Side-chain swaps in an antibody Fv against a Pseudomonas VRR-NUC domain-containing protein

The surface covered by the binder was a patch of strand residues bordered by helices and loops, on a VRR-NUC domain-containing protein from Pseudomonas. It mixed hydrophobic side chains with lysines, an arginine and glutamates. All structures and outcomes described here were computed, with changes in binding reflecting how a model rated each predicted interface, and none was measured.

Target sequence: MGVNFIPSEHDEQCALIQWFDLQYPALKERLAAVPNAGKMPAHVGRKMNLEGRRKGYPDLQLLIPHNGYHGLIVEMKRVKGGKIEPEQLEWLEWFAAMGYRAVVCKGFEAAKLVIVEYLDGFSFNKNHKV

Starting Fv: VH: EVKLLESGPGLVQPSQTLSLTCTVSGFSLTKYGVSWVRQPPGKGLEWIAAIYYSGRKEYNSALKSRLSINRDTSKSQVFLKMNSLQTEDTAIYFCTRIDPLTPFDYWGPGTMVTVSS VL: DIQMTQSPPSLSASLGDKVTITCQASQDVDIFLAWYQQKPGKAPRQLIRYVEYLSLGTPSRFSGSGSGRDFSFSISNVASEDIASYYCLQYDGGFTFGAGTKLEIK

The predicted pose of the binder on its target:
Amino acid sequence: MGVNFIPSEHDEQCALIQWFDLQYPALKERLAAVPNAGKMPAHVGRKMNLEGRRKGYPDLQLLIPHNGYHGLIVEMKRVKGGKIEPEQLEWLEWFAAMGYRAVVCKGFEAAKLVIVEYLDGFSFNKNHKV
Amino acid sequence: EVKLLESGPGLVQPSQTLSLTCTVSGFSLTKYGVSWVRQPPGKGLEWIAAIYYSGRKEYNSALKSRLSINRDTSKSQVFLKMNSLQTEDTAIYFCTRIDPLTPFDYWGPGTMVTVSS
Amino acid sequence: DIQMTQSPPSLSASLGDKVTITCQASQDVDIFLAWYQQKPGKAPRQLIRYVEYLSLGTPSRFSGSGSGRDFSFSISNVASEDIASYYCLQYDGGFTFGAGTKLEIK
Repeated sequence: MGVNFIPSEHDEQCALIQWFDLQYPALKERLAAVPNAGKMPAHVGRKMNLEGRRKGYPDLQLLIPHNGYHGLIVEMKRVKGGKIEPEQLEWLEWFAAMGYRAVVCKGFEAAKLVIVEYLDGFSFNKNHKV
Repeated sequence: EVKLLESGPGLVQPSQTLSLTCTVSGFSLTKYGVSWVRQPPGKGLEWIAAIYYSGRKEYNSALKSRLSINRDTSKSQVFLKMNSLQTEDTAIYFCTRIDPLTPFDYWGPGTMVTVSS
Repeated sequence: DIQMTQSPPSLSASLGDKVTITCQASQDVDIFLAWYQQKPGKAPRQLIRYVEYLSLGTPSRFSGSGSGRDFSFSISNVASEDIASYYCLQYDGGFTFGAGTKLEIK
């Protein structure tokens, strides 16, 4: 039974990105990941921090204004055993205060439902005149 | 300032339908959901129903067959209807605001509903 | 449906005591657990969200812990203004309150 496997956060995020691009071909690539900290040599980590990497910054962003929000910000967690770190919660609360829709999602299925809900009623007409 | 205010009939008879209104100000129903929570006298809190910012609805499964939640975003109002009232439905009914990060962050003062002959 | 079993249903404390209230979920609710305070005749107020994070205006003598199905809420240095009922709330699937705990001061 393939569904008894608990995918890593990486696996869930990869599935979500692939699903999004197929489900919303007119919006392909607009659900974007922000590089997060991982295991790396210390000098690489210092370079990324100097370049503006921020501890706890949310995993995914969809910067399409809709329903009075400036965009959708998603923090991905594993289906089970995930944690939210203080810095992650602080970032999510910051985005919510700034007029974004900010959410914590347990895996691919939860994130999919959130995105479908967020984009409900959204219309992108690439042939529409200016 | 975020505010929620419940209004309703006060006294209703068994088998009748309860109609409650939550009037909100200081936020838009297109950005925040609203939920109904009730509390029988001397008892605990019971979630009843929610309507989210998208218009999506969710009901307490034990009560679902008797409930309807709706909204009018242009009037900043959320409505709860409960059919087939019984004396056990006597409670203070609160409306409260929802967002995905901070559930039930602001509450109305509640309105007492008494179901009695 | 997710059920929440809260205990004790009531407790009595002296000023300055530490008290602890527990909630157990019928299934894993992960970190989606909040605590509310309700003073007599008032609407509830959120004290804690995401198990352990103090909501705005919550004094630091309040704390929460736990994960999965088992959660605890504690008040250290109980004060007279803490006379209230306390409720856990799961918000992982739908919303379910615990039955509540009434705190009284001897």

Numbering runs sequentially along each chain and follows no antibody scheme. Binder residues are marked VH or VL, and all others belong to the target. Each trial was compared with the parent sequence, meaning the best design up to that point.

At the start, VH CDR-H1 and CDR-H2 lay against the target's Y69, R101 and E117, while CDR-H3 reached a strand and the helix carrying L92 and E93. VL covered I84, P86, L89 and V104, and formed salt bridges with K77, E93 and K106.

The first trial combined VH Y53L and VH S54R in CDR-H2, and was predicted to weaken binding greatly. In the parent sequence, the tyrosine had rested against the target's Y69, R101 and E117, and the serine had hydrogen-bonded to E117. The variant could not be placed reliably on the target, so its contacts were unknown. An arginine might have paired with the glutamate, but the swaps also removed a broad ring and a compact hydrogen-bond donor.

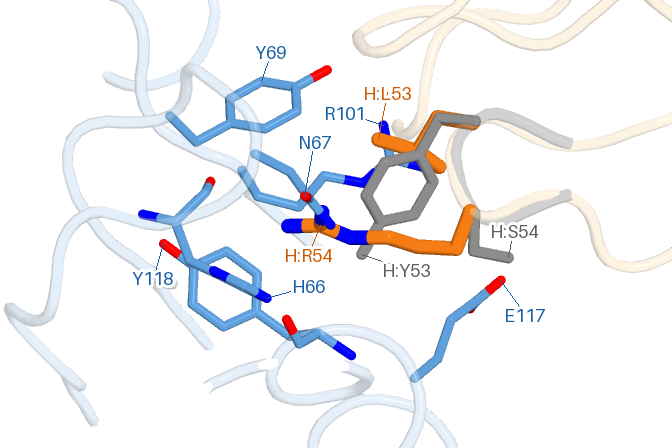
VH Y53L and VH S54R, laid onto the parent sequence's pose near target Y69, R101 and E117, with old side chains gray, new ones orange and target residues blue. Throughout, dashed lines are the polar contacts of just the one model drawn; a bond that most other predictions lack is treated as absent in the text.

Pairing VH P100L in CDR-H3 with VL D30R in CDR-L1 gave a design that ranked far lower, again without a trustworthy binding pose. The proline had sat against the target's R101 and V103, and the aspartate had formed a salt bridge with K77 and touched K106. Placing arginine between lysines may have caused repulsion, and losing proline may have loosened the loop, but the two effects could not be separated.

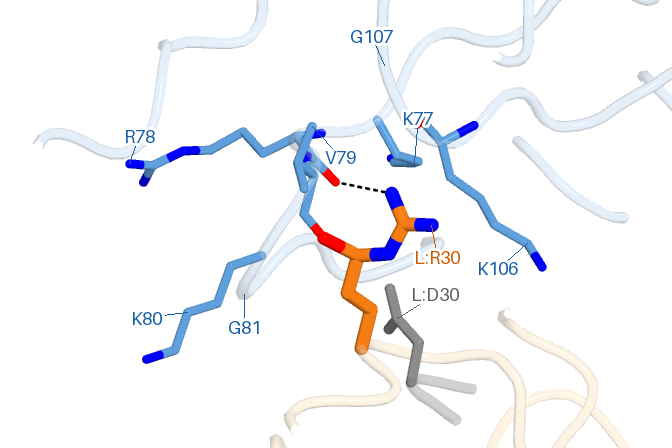
VL D30R beside target K77, K80 and K106.

VH Y53L on its own came out far behind in the prediction. The ring's contacts with the target's Y69, R101 and E117 gave way to an unresolved pose. This swap was therefore enough to upset the starting design, perhaps because leucine covered less surface than tyrosine.

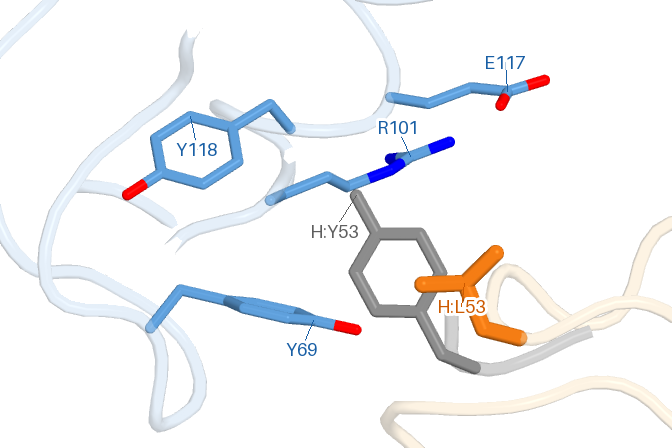
VH Y53L with target Y69, R101, E117 and Y118.

The CDR-H3 swap VH L101I was predicted to weaken binding sharply. Leucine had nestled against the target's L92, E93 and A102, between helix and strand, whereas the isoleucine variant found no dependable placement. The two residues are equally large and similarly hydrophobic, so isoleucine's branching next to the backbone may have suited the site or the loop poorly.

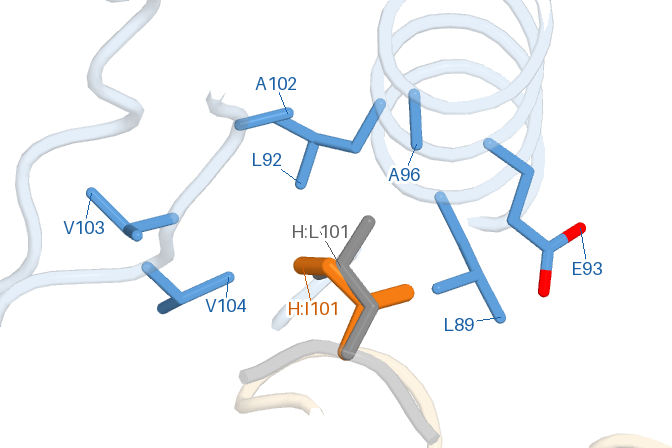
VH L101I among target L89, L92, E93 and A102.

With VL I31F in CDR-L1, the design ranked higher. Isoleucine had met only the target's I84, while phenylalanine spread across G82, K83, I84 and V104. Neighboring VL D30 also gained a salt bridge with K106. The larger ring probably filled the space between the target's loop and strand more completely, and this variant became the parent sequence.

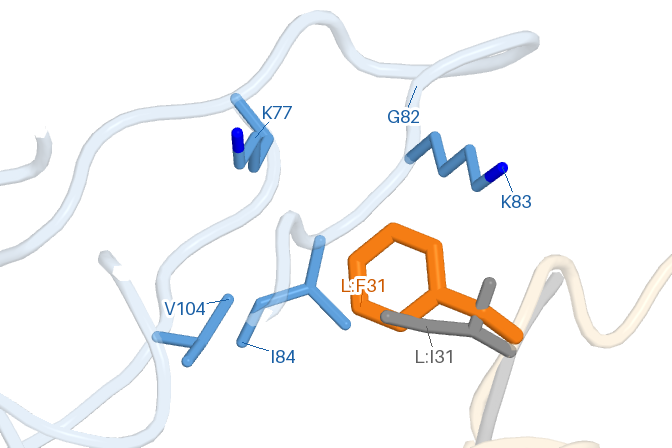
VL I31F against target G82, K83, I84 and V104.

VH T30V, in CDR-H1, left the ranking about where it was. Threonine had grazed the target's N67 and Y69, and valine grazed only N67. The hydroxyl apparently contributed little at this edge of the interface, and the swap was not kept.

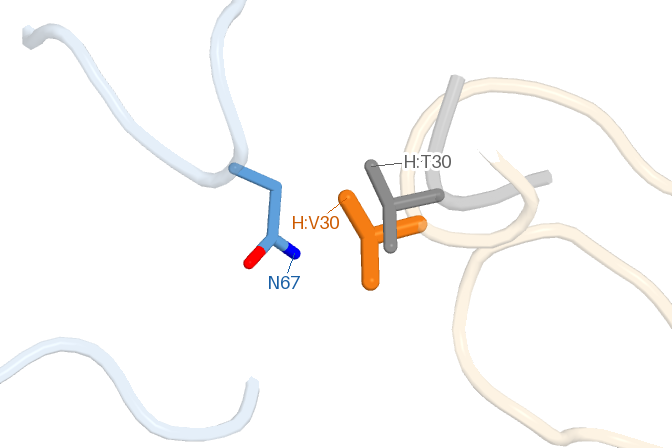
VH T30V near target N67.

Applied to the parent sequence that now carried VL F31, VH Y53L again ranked far lower. Tyrosine had still been lying against the target's Y69, R101 and E117, and with leucine the complex could not be modelled with any certainty. The gain in VL had not offset the swap.

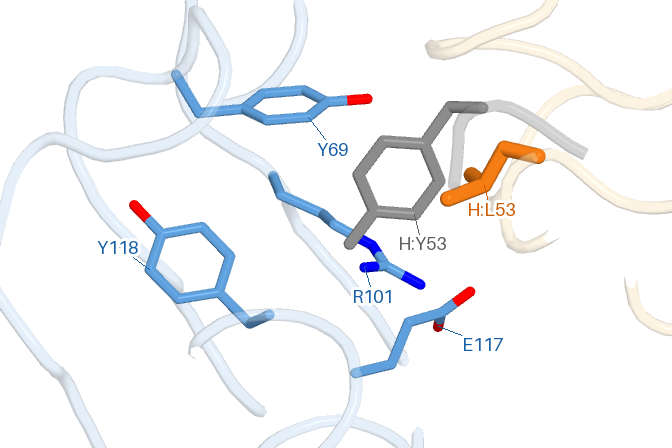
VH Y53L alongside target Y69, R101 and E117.

The framework swap VL R49K made no appreciable difference to predicted binding. Lysine preserved the salt bridge that arginine had formed with the target's E93, suggesting that either positive side chain could serve. The parent sequence kept arginine.

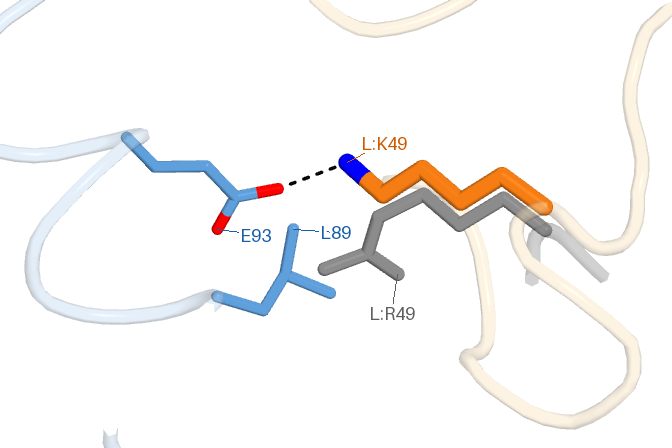
VL R49K with target L89 and E93.

VL F32V, in CDR-L1, was predicted to strengthen binding. This phenylalanine, originally against the target's V104, lay against K106 in the parent sequence, and valine only brushed that lysine. Reduced contact did not explain the gain, although a smaller residue may have left more room for the adjacent VL F31. The swap was carried forward.

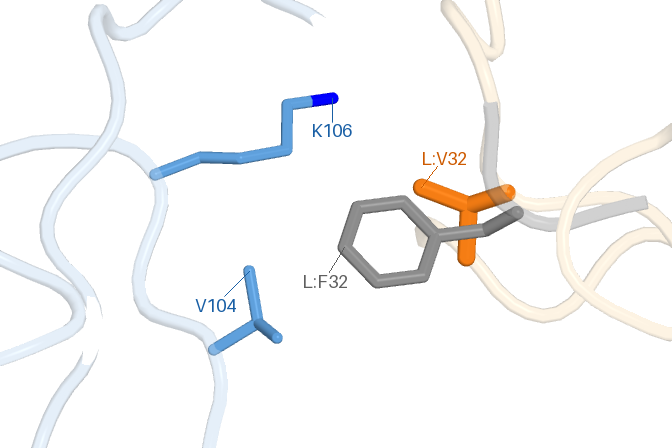
VL F32V next to target V104 and K106.

Together, VH Y52R in CDR-H2 and VL F31E came out well behind in the prediction, by a large margin. The tyrosine had lightly touched the target's E117, but arginine made no lasting contact, and VH Y53 lost its own contact with E117. The glutamate stayed against K83 and I84 and hydrogen-bonded to the I84 backbone, yet gave up the ring's contacts with G82, V104 and K106. Lost hydrophobic coverage was a plausible cause, though either swap could have been responsible.

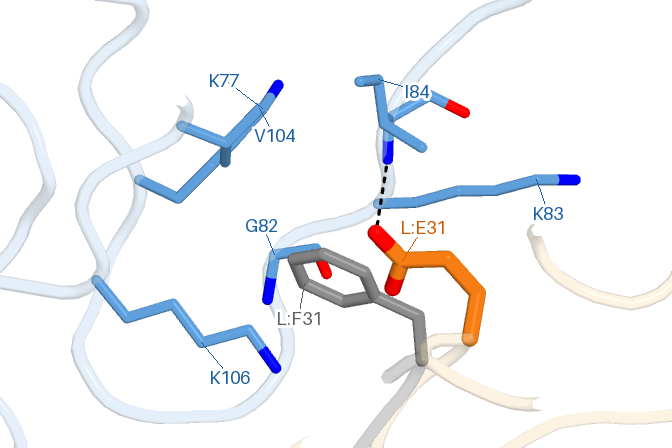
VL F31E amid target G82, K83, I84, V104 and K106.

VH T30L ranked roughly level with the parent sequence and was not retained. Leucine skimmed the target's N67 just as threonine had. As with valine, a more hydrophobic side chain seemed to find nothing useful to cover.

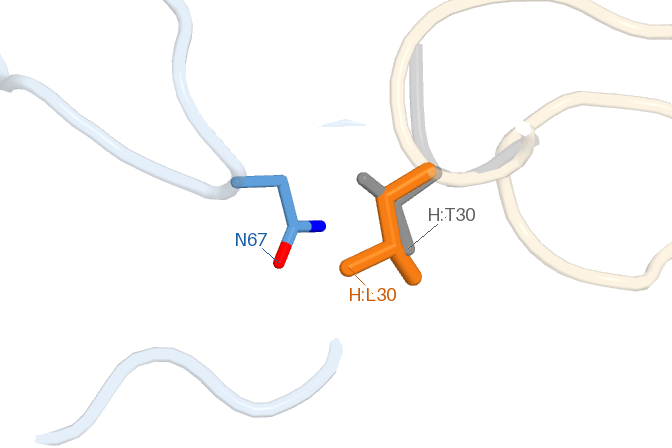
VH T30L close to target N67.

The combination of VH Y53L with VH P103I, in CDR-H3, came out ahead in the prediction and became the parent sequence. Leucine kept the tyrosine's contacts with the target's R101 and E117 but lost Y69. Meanwhile, VH S54 gained contact with D120 and VH R56 with L113. Neither proline nor isoleucine at VH 103 touched the target consistently, so any effect there was probably indirect.

Leucine at VH 53 was thus acceptable in one setting despite its earlier losses. VH P103I may have altered the loop enough to accommodate it, but that swap was never tested alone, and VL F32V had also entered since the previous VH Y53L trial.

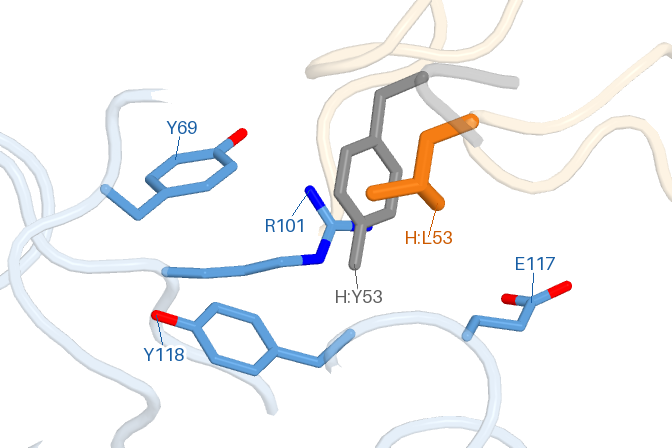
VH Y53L facing target Y69, R101 and E117.

For VH Y32R, in CDR-H1, the prediction was much weaker binding. Tyrosine had made only glancing contact with the target's Y69, whereas arginine hydrogen-bonded to it. These contacts did not account for the loss. The ring may have supported the binder's own loops, or the added charge may have been unwelcome near the target's R101.

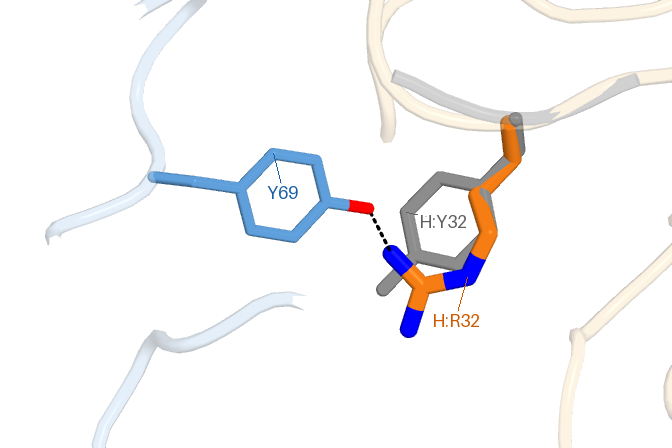
VH Y32R and target Y69.

A variant carrying VH P100K and the CDR-L2 swap VL Y53F ranked far lower. Lysine still lay against the target's R101 and V103, now placing a positive charge beside an arginine. Phenylalanine touched I84, E85, P86 and L89 but lacked the tyrosine's hydrogen bond to the I84 backbone. VH K31 also lost its backbone hydrogen bond to R101, and VH S54 its contact with D120. Charge repulsion, a looser loop or the missing hydroxyl could each have contributed.

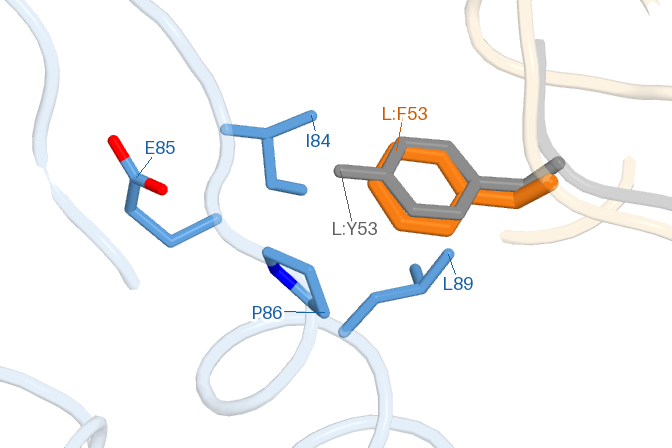
VL Y53F over target I84, E85, P86 and L89.

The best design overall carried VH Y53L, VH P103I, VL I31F and VL F32V. It ranked far higher than the starting Fv, and its interface was predicted with confidence.

Final Fv: VH: EVKLLESGPGLVQPSQTLSLTCTVSGFSLTKYGVSWVRQPPGKGLEWIAAIYLSGRKEYNSALKSRLSINRDTSKSQVFLKMNSLQTEDTAIYFCTRIDPLTIFDYWGPGTMVTVSS VL: DIQMTQSPPSLSASLGDKVTITCQASQDVDFVLAWYQQKPGKAPRQLIRYVEYLSLGTPSRFSGSGSGRDFSFSISNVASEDIASYYCLQYDGGFTFGAGTKLEIK

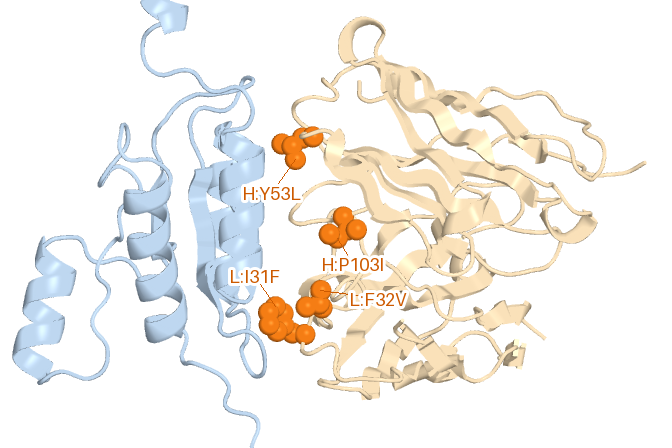
The whole final complex, with the target pale blue, the binder pale orange and side chains that differ from the start shown as orange spheres.

Taken together, the predictions favored an aromatic ring at VL 31, covering the target's G82 to I84 and V104, with the smaller valine beside it at VL 32. They favored leucine over isoleucine at VH 101, against L92, E93 and A102. At VH 53, facing R101 and E117, tyrosine was the safer choice, and leucine was favored only alongside VH I103 and VL V32.

The favored designs also matched the target's charges, with VL D30 and VL D92 at K106, VH R56 at E117, and arginine or lysine at VL 49 for E93. They retained hydrogen bonds from VH S54 to E117, from VL Y53 to the I84 backbone, and from the VH K31 backbone to Y69 and R101. VL Y50 covered L89 and VH P100 covered V103, while extra hydrophobicity at VH 30 offered nothing.

The predictions argued most directly against isoleucine at VH 101 and arginine at VH 32. Less certainly, because these swaps were tested only in pairs, they argued against replacing VH P100, removing the VL Y53 hydroxyl, putting glutamate at VL 31, or introducing arginine at VH 52, VH 54 or VL 30.